Side-chain changes at a nanobody interface with a rhamnosidase-domain protein

The target was the alpha-L-rhamnosidase C-terminal domain-containing protein of Sphagnurus paluster: MTSYWFPGSQEIVNGQSVRFTTTPKTFCIVSLTAPKNGKLTIQKRLPILPGDEVSLLGPGNGTATALPWTVDSTGKLTVNVPDSAVAAGKFAWAFKVSYKNQ

The starting binder was a nanobody, numbered sequentially along its chain: DVQLQESGGGSVQAGGSLTLSCTASGLTHDYYIMGWYRQAPGKERELIATISTGGRIFYKDSVQGRFIITRDNTGDNTKSTVTLQMNRLKPEDTAVYYCNTLDRRTAEDTWGQGTRVTVSS

Computed backbone of the complex, before any changes:
């Protein structure tokens, strides 16, 4: 049985604590630690599709930076997070996935 | 509750073809991803192919170009049937294939009972 996630659950991914929240057309990944090596990787299958957008939310949630992402053959999401985006965060990094397709 | 009904599978010689089918019922919206995973003896279950309600497709690299996933939704989106056409089968495709739905609004999975596929050299 593959592992699953729930909205609001907490996961430890490569020593990184993350939490998930959802709305009908989005979900957010909140990391409590800075992404390392320019990447955020989630080892659990997530409800993301090709064509969806991943953004890092800026301070005050008024700025969003679109980020490249991939999903591998095991369903593992990797988001490319440039150092400048990591440096903008202090205590948490919020990545918003916006559903662009049904 | 989502229910899955799987069909297809069986044994074929290498180079042969098989078709798997899975019908999901009890769907309550149009934000479900459907597809197949497979599990070979002694291996972890792996994602093979998925297709969304709107026809967005993912294939594992090793099956790209050989497997074809399609999906037919009822007009009210309460049922969907996905079909996996598996061509040019290789012995390494031997596994139990599991139909899956992922509800994108709740993150809940539903799994089929599994369908055995055996490919002989």
């Amino acid at each position: 049985m593959t592992s699953y996630w729930f909205p609001g659950s907490q996961e430890i991914v490569n020593g990184q604590s993350v939490r998930f929240t959802t709305t009908p057309k989005t979900f957010c990944i909140v990391s409590l630690t800075a992404p390392k090596n320019g990447k955020l990787t989630i080892q659990k299958r997530l409800p993301i599709l090709p064509g969806d957008e991943v953004s890092l939310l800026g301070p005050g949630n008024g700025t969003a930076t679109a980020l490249p992402w991939t999903v591998d053959s095991t369903g593992k999401l990797t988001v490319n997070v440039p150092d400048s985006a990591v440096a903008a965060g202090k205590f948490a990094w919020a990545f918003k996935v916006s559903y662009k397709n049904q | 509750d989502v229910q899955l009904q799987e069909s297809g599978g069986g044994s074929v010689q290498a180079g042969g073809s098989l078709t798997l089918s899975c019908t999901a019922s009890g769907l309550t919206h149009d934000y479900y991803i459907m597809g197949w995973y497979r599990q070979a003896p002694g291996k972890e279950r792996e994602l093979i192919a998925t297709i969304s309600t709107g026809g967005r497709i993912f294939y594992k690299d090793s099956v790209q170009g050989r497997f074809i996933i399609t999906r037919d939704n009822t007009g009210d989106n309460t049922k969907s049937t996905v079909t996996l056409q598996m061509n040019r089968l290789k012995p390494e495709d031997t596994a139990v294939y599991y139909c899956n739905t992922l509800d994108r609004r709740t993150a809940e999975d539903t799994w089929g009972q599994g369908t055995r596929v055996t490919v002989s050299s």

All structures and binding effects described here were inferred by computation, and none was observed experimentally.

The first candidate carried S52E in CDR2, where the serine lay against target L49 and hydrogen-bonded to the backbone of target Q102. The change made for a far worse predicted binder. No reliable complex was obtained, but a longer, charged side chain may have fitted poorly beside the leucine.

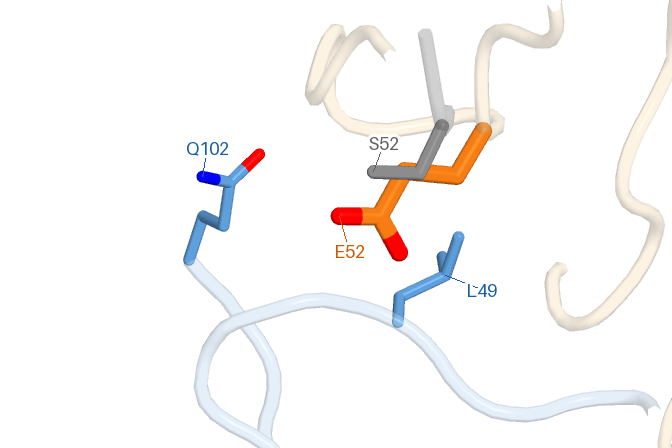
S52E near target L49 and Q102, with the old side chain in gray, the new in orange and target residues in blue. These views use one predicted model apiece and draw its polar contacts as dashes; the text counts only contacts that most of the models share.

S52G+R104G removed the same serine and a CDR3 arginine, which touched target P47, L49 and Y99, formed a salt bridge with target D52 and hydrogen-bonded to the target backbone. Predicted binding went down sharply. The binder could not be placed with confidence, and either lost side chain could have been responsible.

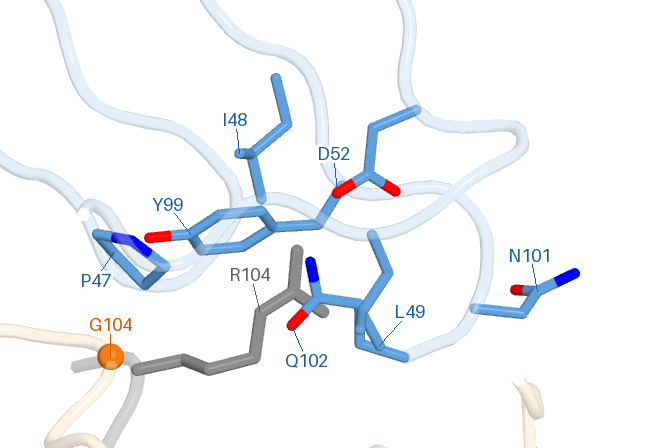
R104G near target P47, L49, D52 and Y99.

T53N+R104I replaced that arginine and a CDR2 threonine resting on target Q102. Modelled engagement was reduced relative to the running best, still the starting design. The pose was uncertain; isoleucine could not have supplied the arginine's polar side-chain contacts, although T53N may also have contributed.

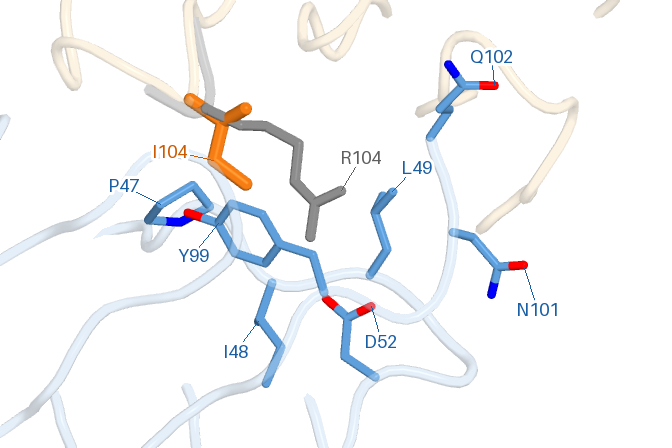
R104I, laid onto the earlier pose, near target P47, L49, D52 and Y99.

F58R altered a CDR2 phenylalanine that only grazed target V71, D72 and S73. Introducing it raised the predicted affinity, and this candidate became the running best. The arginine lay against target V71 and hydrogen-bonded to the backbones of V71 and D72, while binder R105 gained hydrogen bonds to target W5 and P24. Exposed backbone probably suited a hydrogen-bond donor better than an aromatic ring.

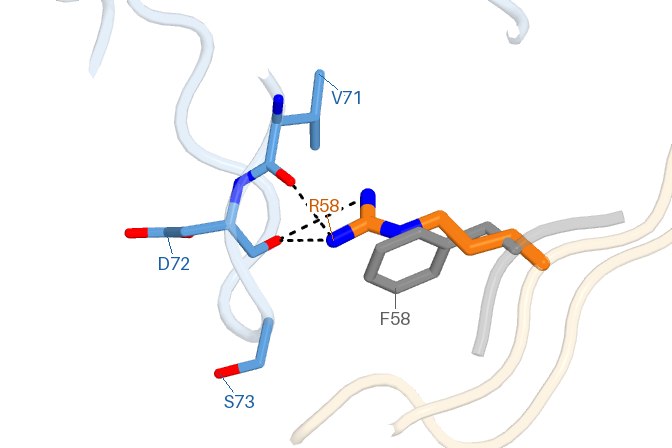
F58R near target V71, D72 and S73.

D30S+Y31I lay in CDR1, where the aspartate hydrogen-bonded to target Q102 and the tyrosine contacted target K25, Y99 and Q102. The pair was expected to lower affinity. S30 made no lasting contact, I31 reached only target Y99, and binder R105 lost its new hydrogen bonds. This thinner interface plausibly accounted for the decline.

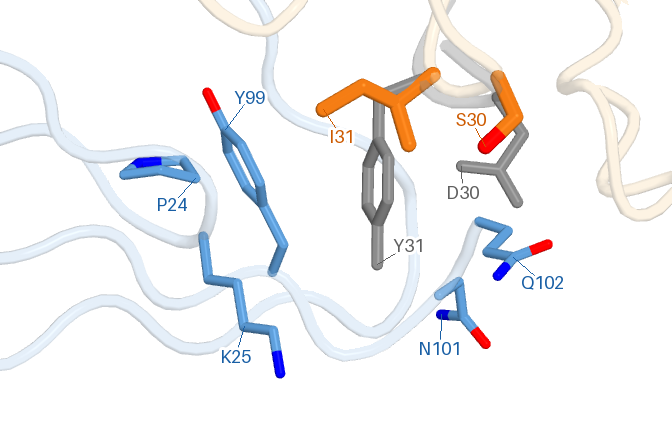
D30S+Y31I near target K25, Y99 and Q102.

I33L changed a CDR1 residue seated against target P47 and L49. It made for a worse binder in the prediction. The leucine retained only target L49, which binder S52 no longer touched, suggesting that the altered branching fitted this pose less closely.

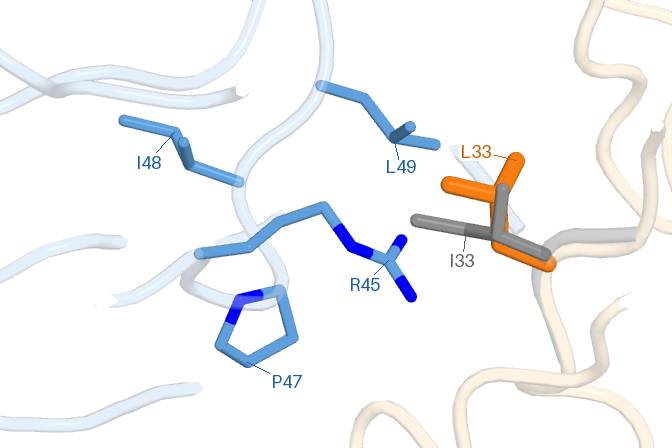
I33L near target P47 and L49.

I33P+R104H+A107L revisited binder positions 33 and 104 and enlarged a CDR3 alanine that touched target W5, F6 and P47. Computed binding fell steeply. No dependable pose emerged; proline may have distorted CDR1 and histidine may have lacked the arginine's reach, but the effects could not be separated.

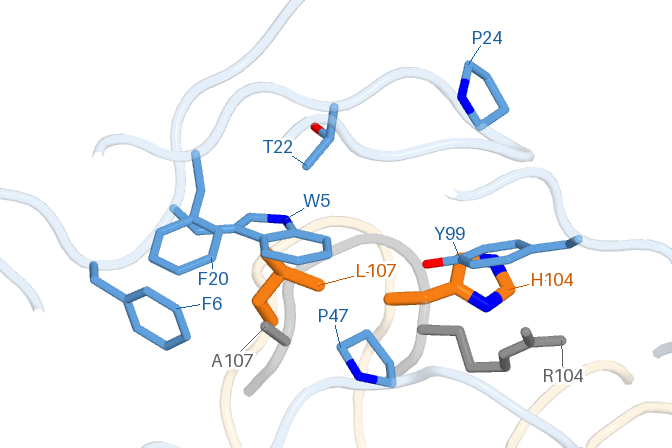
R104H+A107L, laid onto the earlier pose, near target W5, F6, P47 and Y99.

I33L+R105F+A107F combined the earlier leucine with two CDR3 phenylalanines. Binder R105 had hydrogen-bonded to target W5 and P24, and A107 had touched target W5, F6 and P47. Introducing the three raised the predicted affinity, and all were carried forward alongside F58R.

The pose shifted. F107 settled among target F20, T22, F27, L46 and P47, with a backbone hydrogen bond to target K44, while F105 met target T23 and P24 and bonded through its backbone to T22. L33 now reached both target P47 and L49, and binder R56 gained a salt bridge with target D52. Since I33L alone had been unfavorable, the gain probably arose from one or both phenylalanines, perhaps through burial of the largely hydrophobic patch around F107.

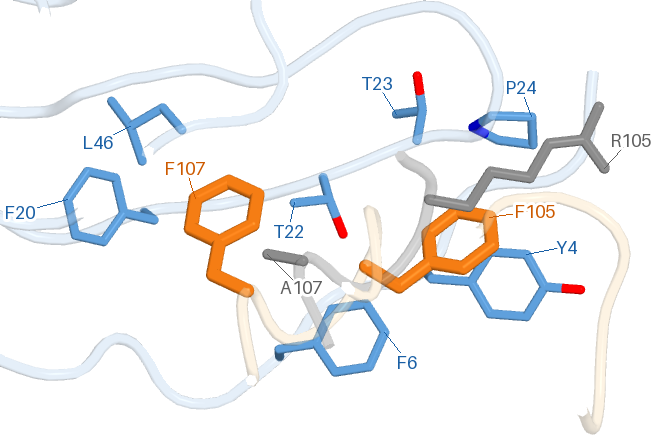
R105F+A107F near target F20, T22, P24 and L46.

T53S+D109E changed a threonine now in marginal contact with target Q102 and a CDR3 aspartate that formed salt bridges with target K44 and R45. The pair was expected to leave affinity about intact, and it was not adopted. S53 remained marginal, and E109 bridged only to target R45. Added contact between binder F107 and target K44 may have offset the loss.

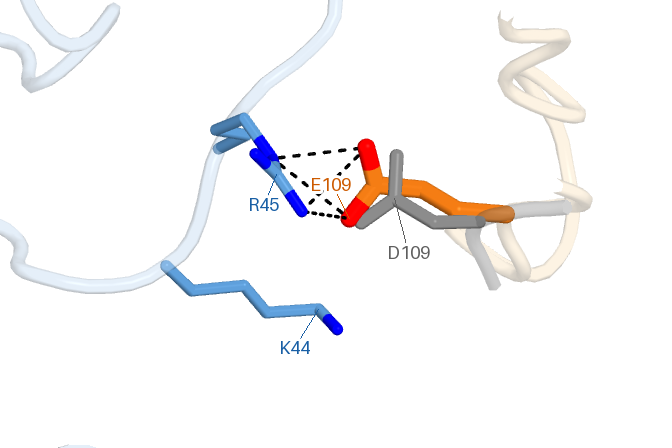
D109E near target K44 and R45.

D109E was then made alone, lengthening the same bridging aspartate. It made for a worse predicted binder. The bridge to target K44 was again absent, and this time binder F107 also lost its backbone bond to that lysine, although binder R104 regained polar contacts. The shorter acid may have suited the site better, but the contacts did not explain why the accompanying T53S had mattered.

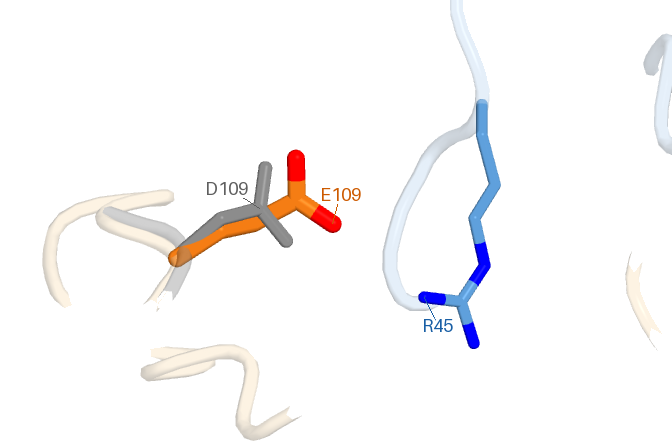
D109E near target R45, with the old binder laid onto the new pose.

Y31D+L102F+D109E joined that change to two others, at a tyrosine touching target P24 and Q102 and a CDR3 leucine touching target L46 and P47. Predicted binding dropped greatly. F102 kept the leucine's partners and added target R45, but D31 made only faint contact. Both polar links to target K44 disappeared, as did hydrogen bonds from binder Y37 to target R45 and binder R56 to target N101. These losses probably acted together.

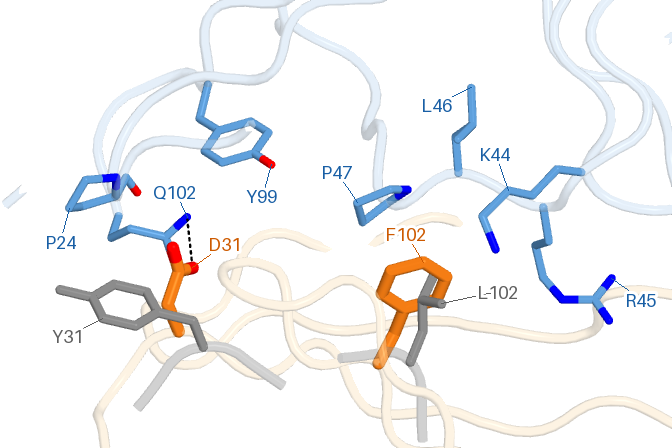
Y31D+L102F near target P24, R45, L46 and P47.

R104K+F107W exchanged the arginine, now resting on target P47 and Y99, and the phenylalanine in the hydrophobic patch. Modelled engagement was comparable to that of the running best, which was retained. Lysine kept both contacts, and tryptophan preserved the phenylalanine's while extending to target F6. Conserving charge and aromatic character apparently sufficed, with no evident benefit from the extra surface.

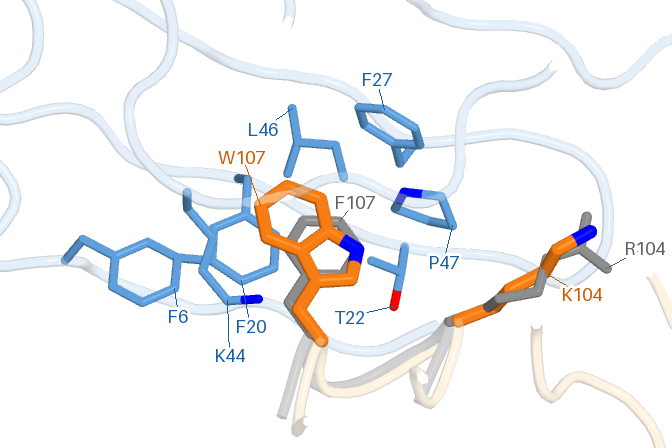
R104K+F107W with target F6, F20, F27, L46 and P47.

T53S alone removed a methyl group from the threonine that brushed target Q102. Introducing it kept the predicted affinity about the same, and it was set aside. The serine hydrogen-bonded to Q102, but a bond to the target's presumably mobile terminal residue may have been worth little.

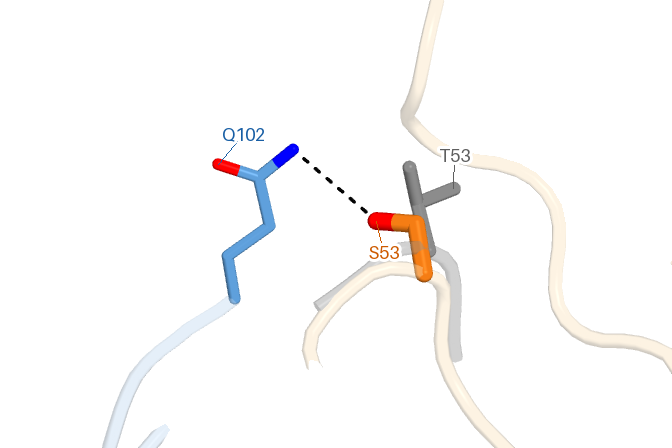
T53S near target Q102.

Y31L+D103R replaced the tyrosine touching target P24 and Q102 and a CDR3 aspartate with no persistent target contact. The pair was expected to raise affinity, and both changes entered the running best. Neither new residue engaged the target steadily, so direct contacts did not explain the gain. The effect may have been indirect, since binder Y32 now lay against target P47 and Y99, and binder R104 left target P47 and hydrogen-bonded to the backbone of target P24.

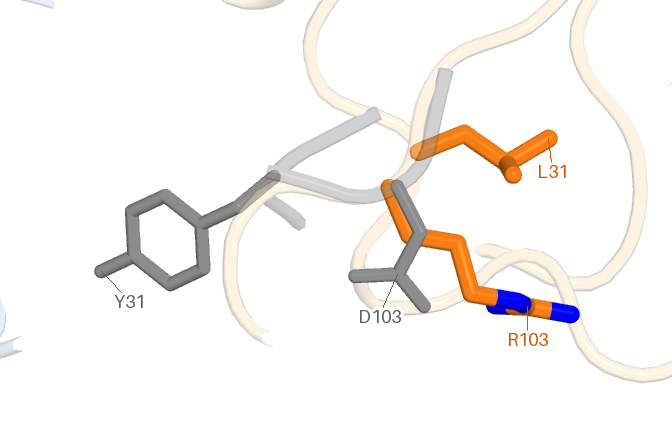
Y31L+D103R, with the old binder laid onto the new pose and no target residue close enough to draw.

G54R+L102F+R104D altered a CDR2 glycine that skimmed target Q102, the leucine on target L46 and P47, and the arginine contacting target P24 and Y99. The combination made for a far worse predicted binder. It yielded no trustworthy pose; charge reversal at position 104 and crowding by the larger side chains were both possible causes.

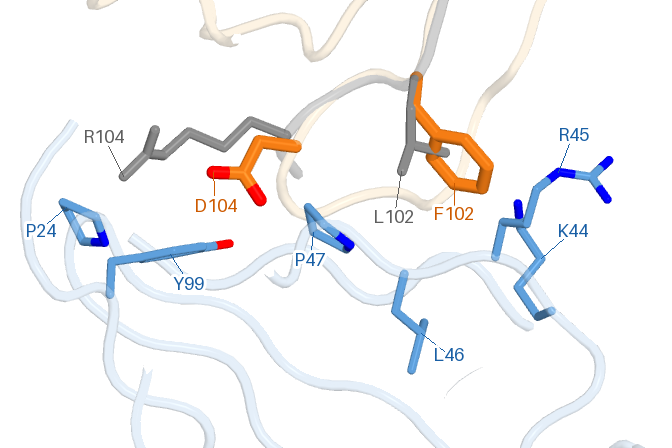
L102F+R104D, laid onto the earlier pose, near target P24, L46, P47 and Y99.

S52G+F107I replaced the serine bonded to the backbone of target Q102 and the ring in the hydrophobic patch. Computed binding went down heavily. I107 still reached all the phenylalanine's partners, whereas G52 scarcely met the target and binder R56 lost its salt bridge with target D52 and its bond to the backbone of target N101. This suggested a loosened CDR2, although a cost from losing the ring could not be excluded.

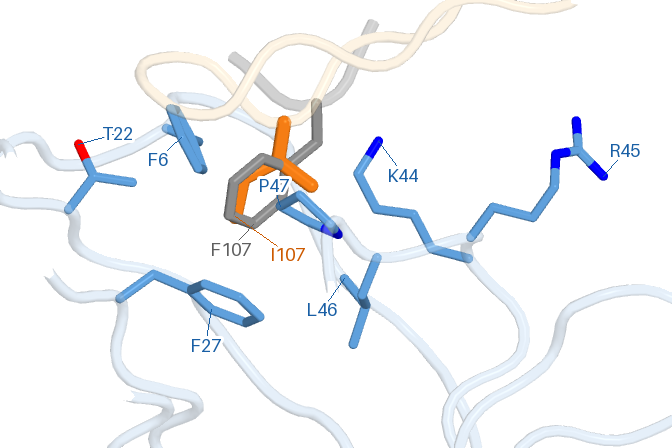
F107I near target F6, T22, F27, L46 and P47.

The best design overall carried Y31L+I33L+F58R+D103R+R105F+A107F, had a confidently modelled interface and was predicted to bind far better than the start: DVQLQESGGGSVQAGGSLTLSCTASGLTHDLYLMGWYRQAPGKERELIATISTGGRIRYKDSVQGRFIITRDNTGDNTKSTVTLQMNRLKPEDTAVYYCNTLRRFTFEDTWGQGTRVTVSS

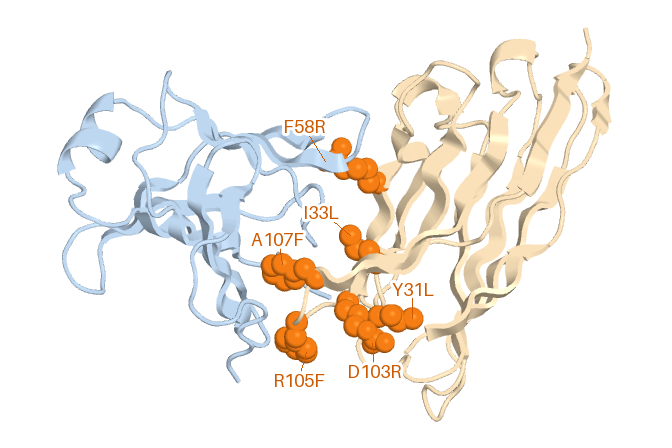
The final complex, with the target in pale blue, the binder in pale orange and side chains differing from the start as orange spheres.

The predictions favored a binder whose CDR3 covered the target's nonpolar surface, with phenylalanine or tryptophan at position 107 against target F20, F27, L46 and P47, leucine at 102 beside it, and phenylalanine at 105 on target P24. Binder Y32 and L33 extended this cover to target Y99 and L49. Around it, the preferred binder residues were polar: aspartate at 109 for target K44 and R45, arginine at 56 for target D52, serine at 52 for the backbone of target Q102, and arginine or lysine at 104 along target Y99. Arginine at 58, near target V71, was the only change shown to help on its own.

The predictions disfavored glutamate at binder position 52 and, as lone changes, glutamate at 109 and leucine at 33. Every candidate with glycine at 52, phenylalanine at 102, or anything other than arginine or lysine at 104 also fared worse, although those changes were only tested in combination.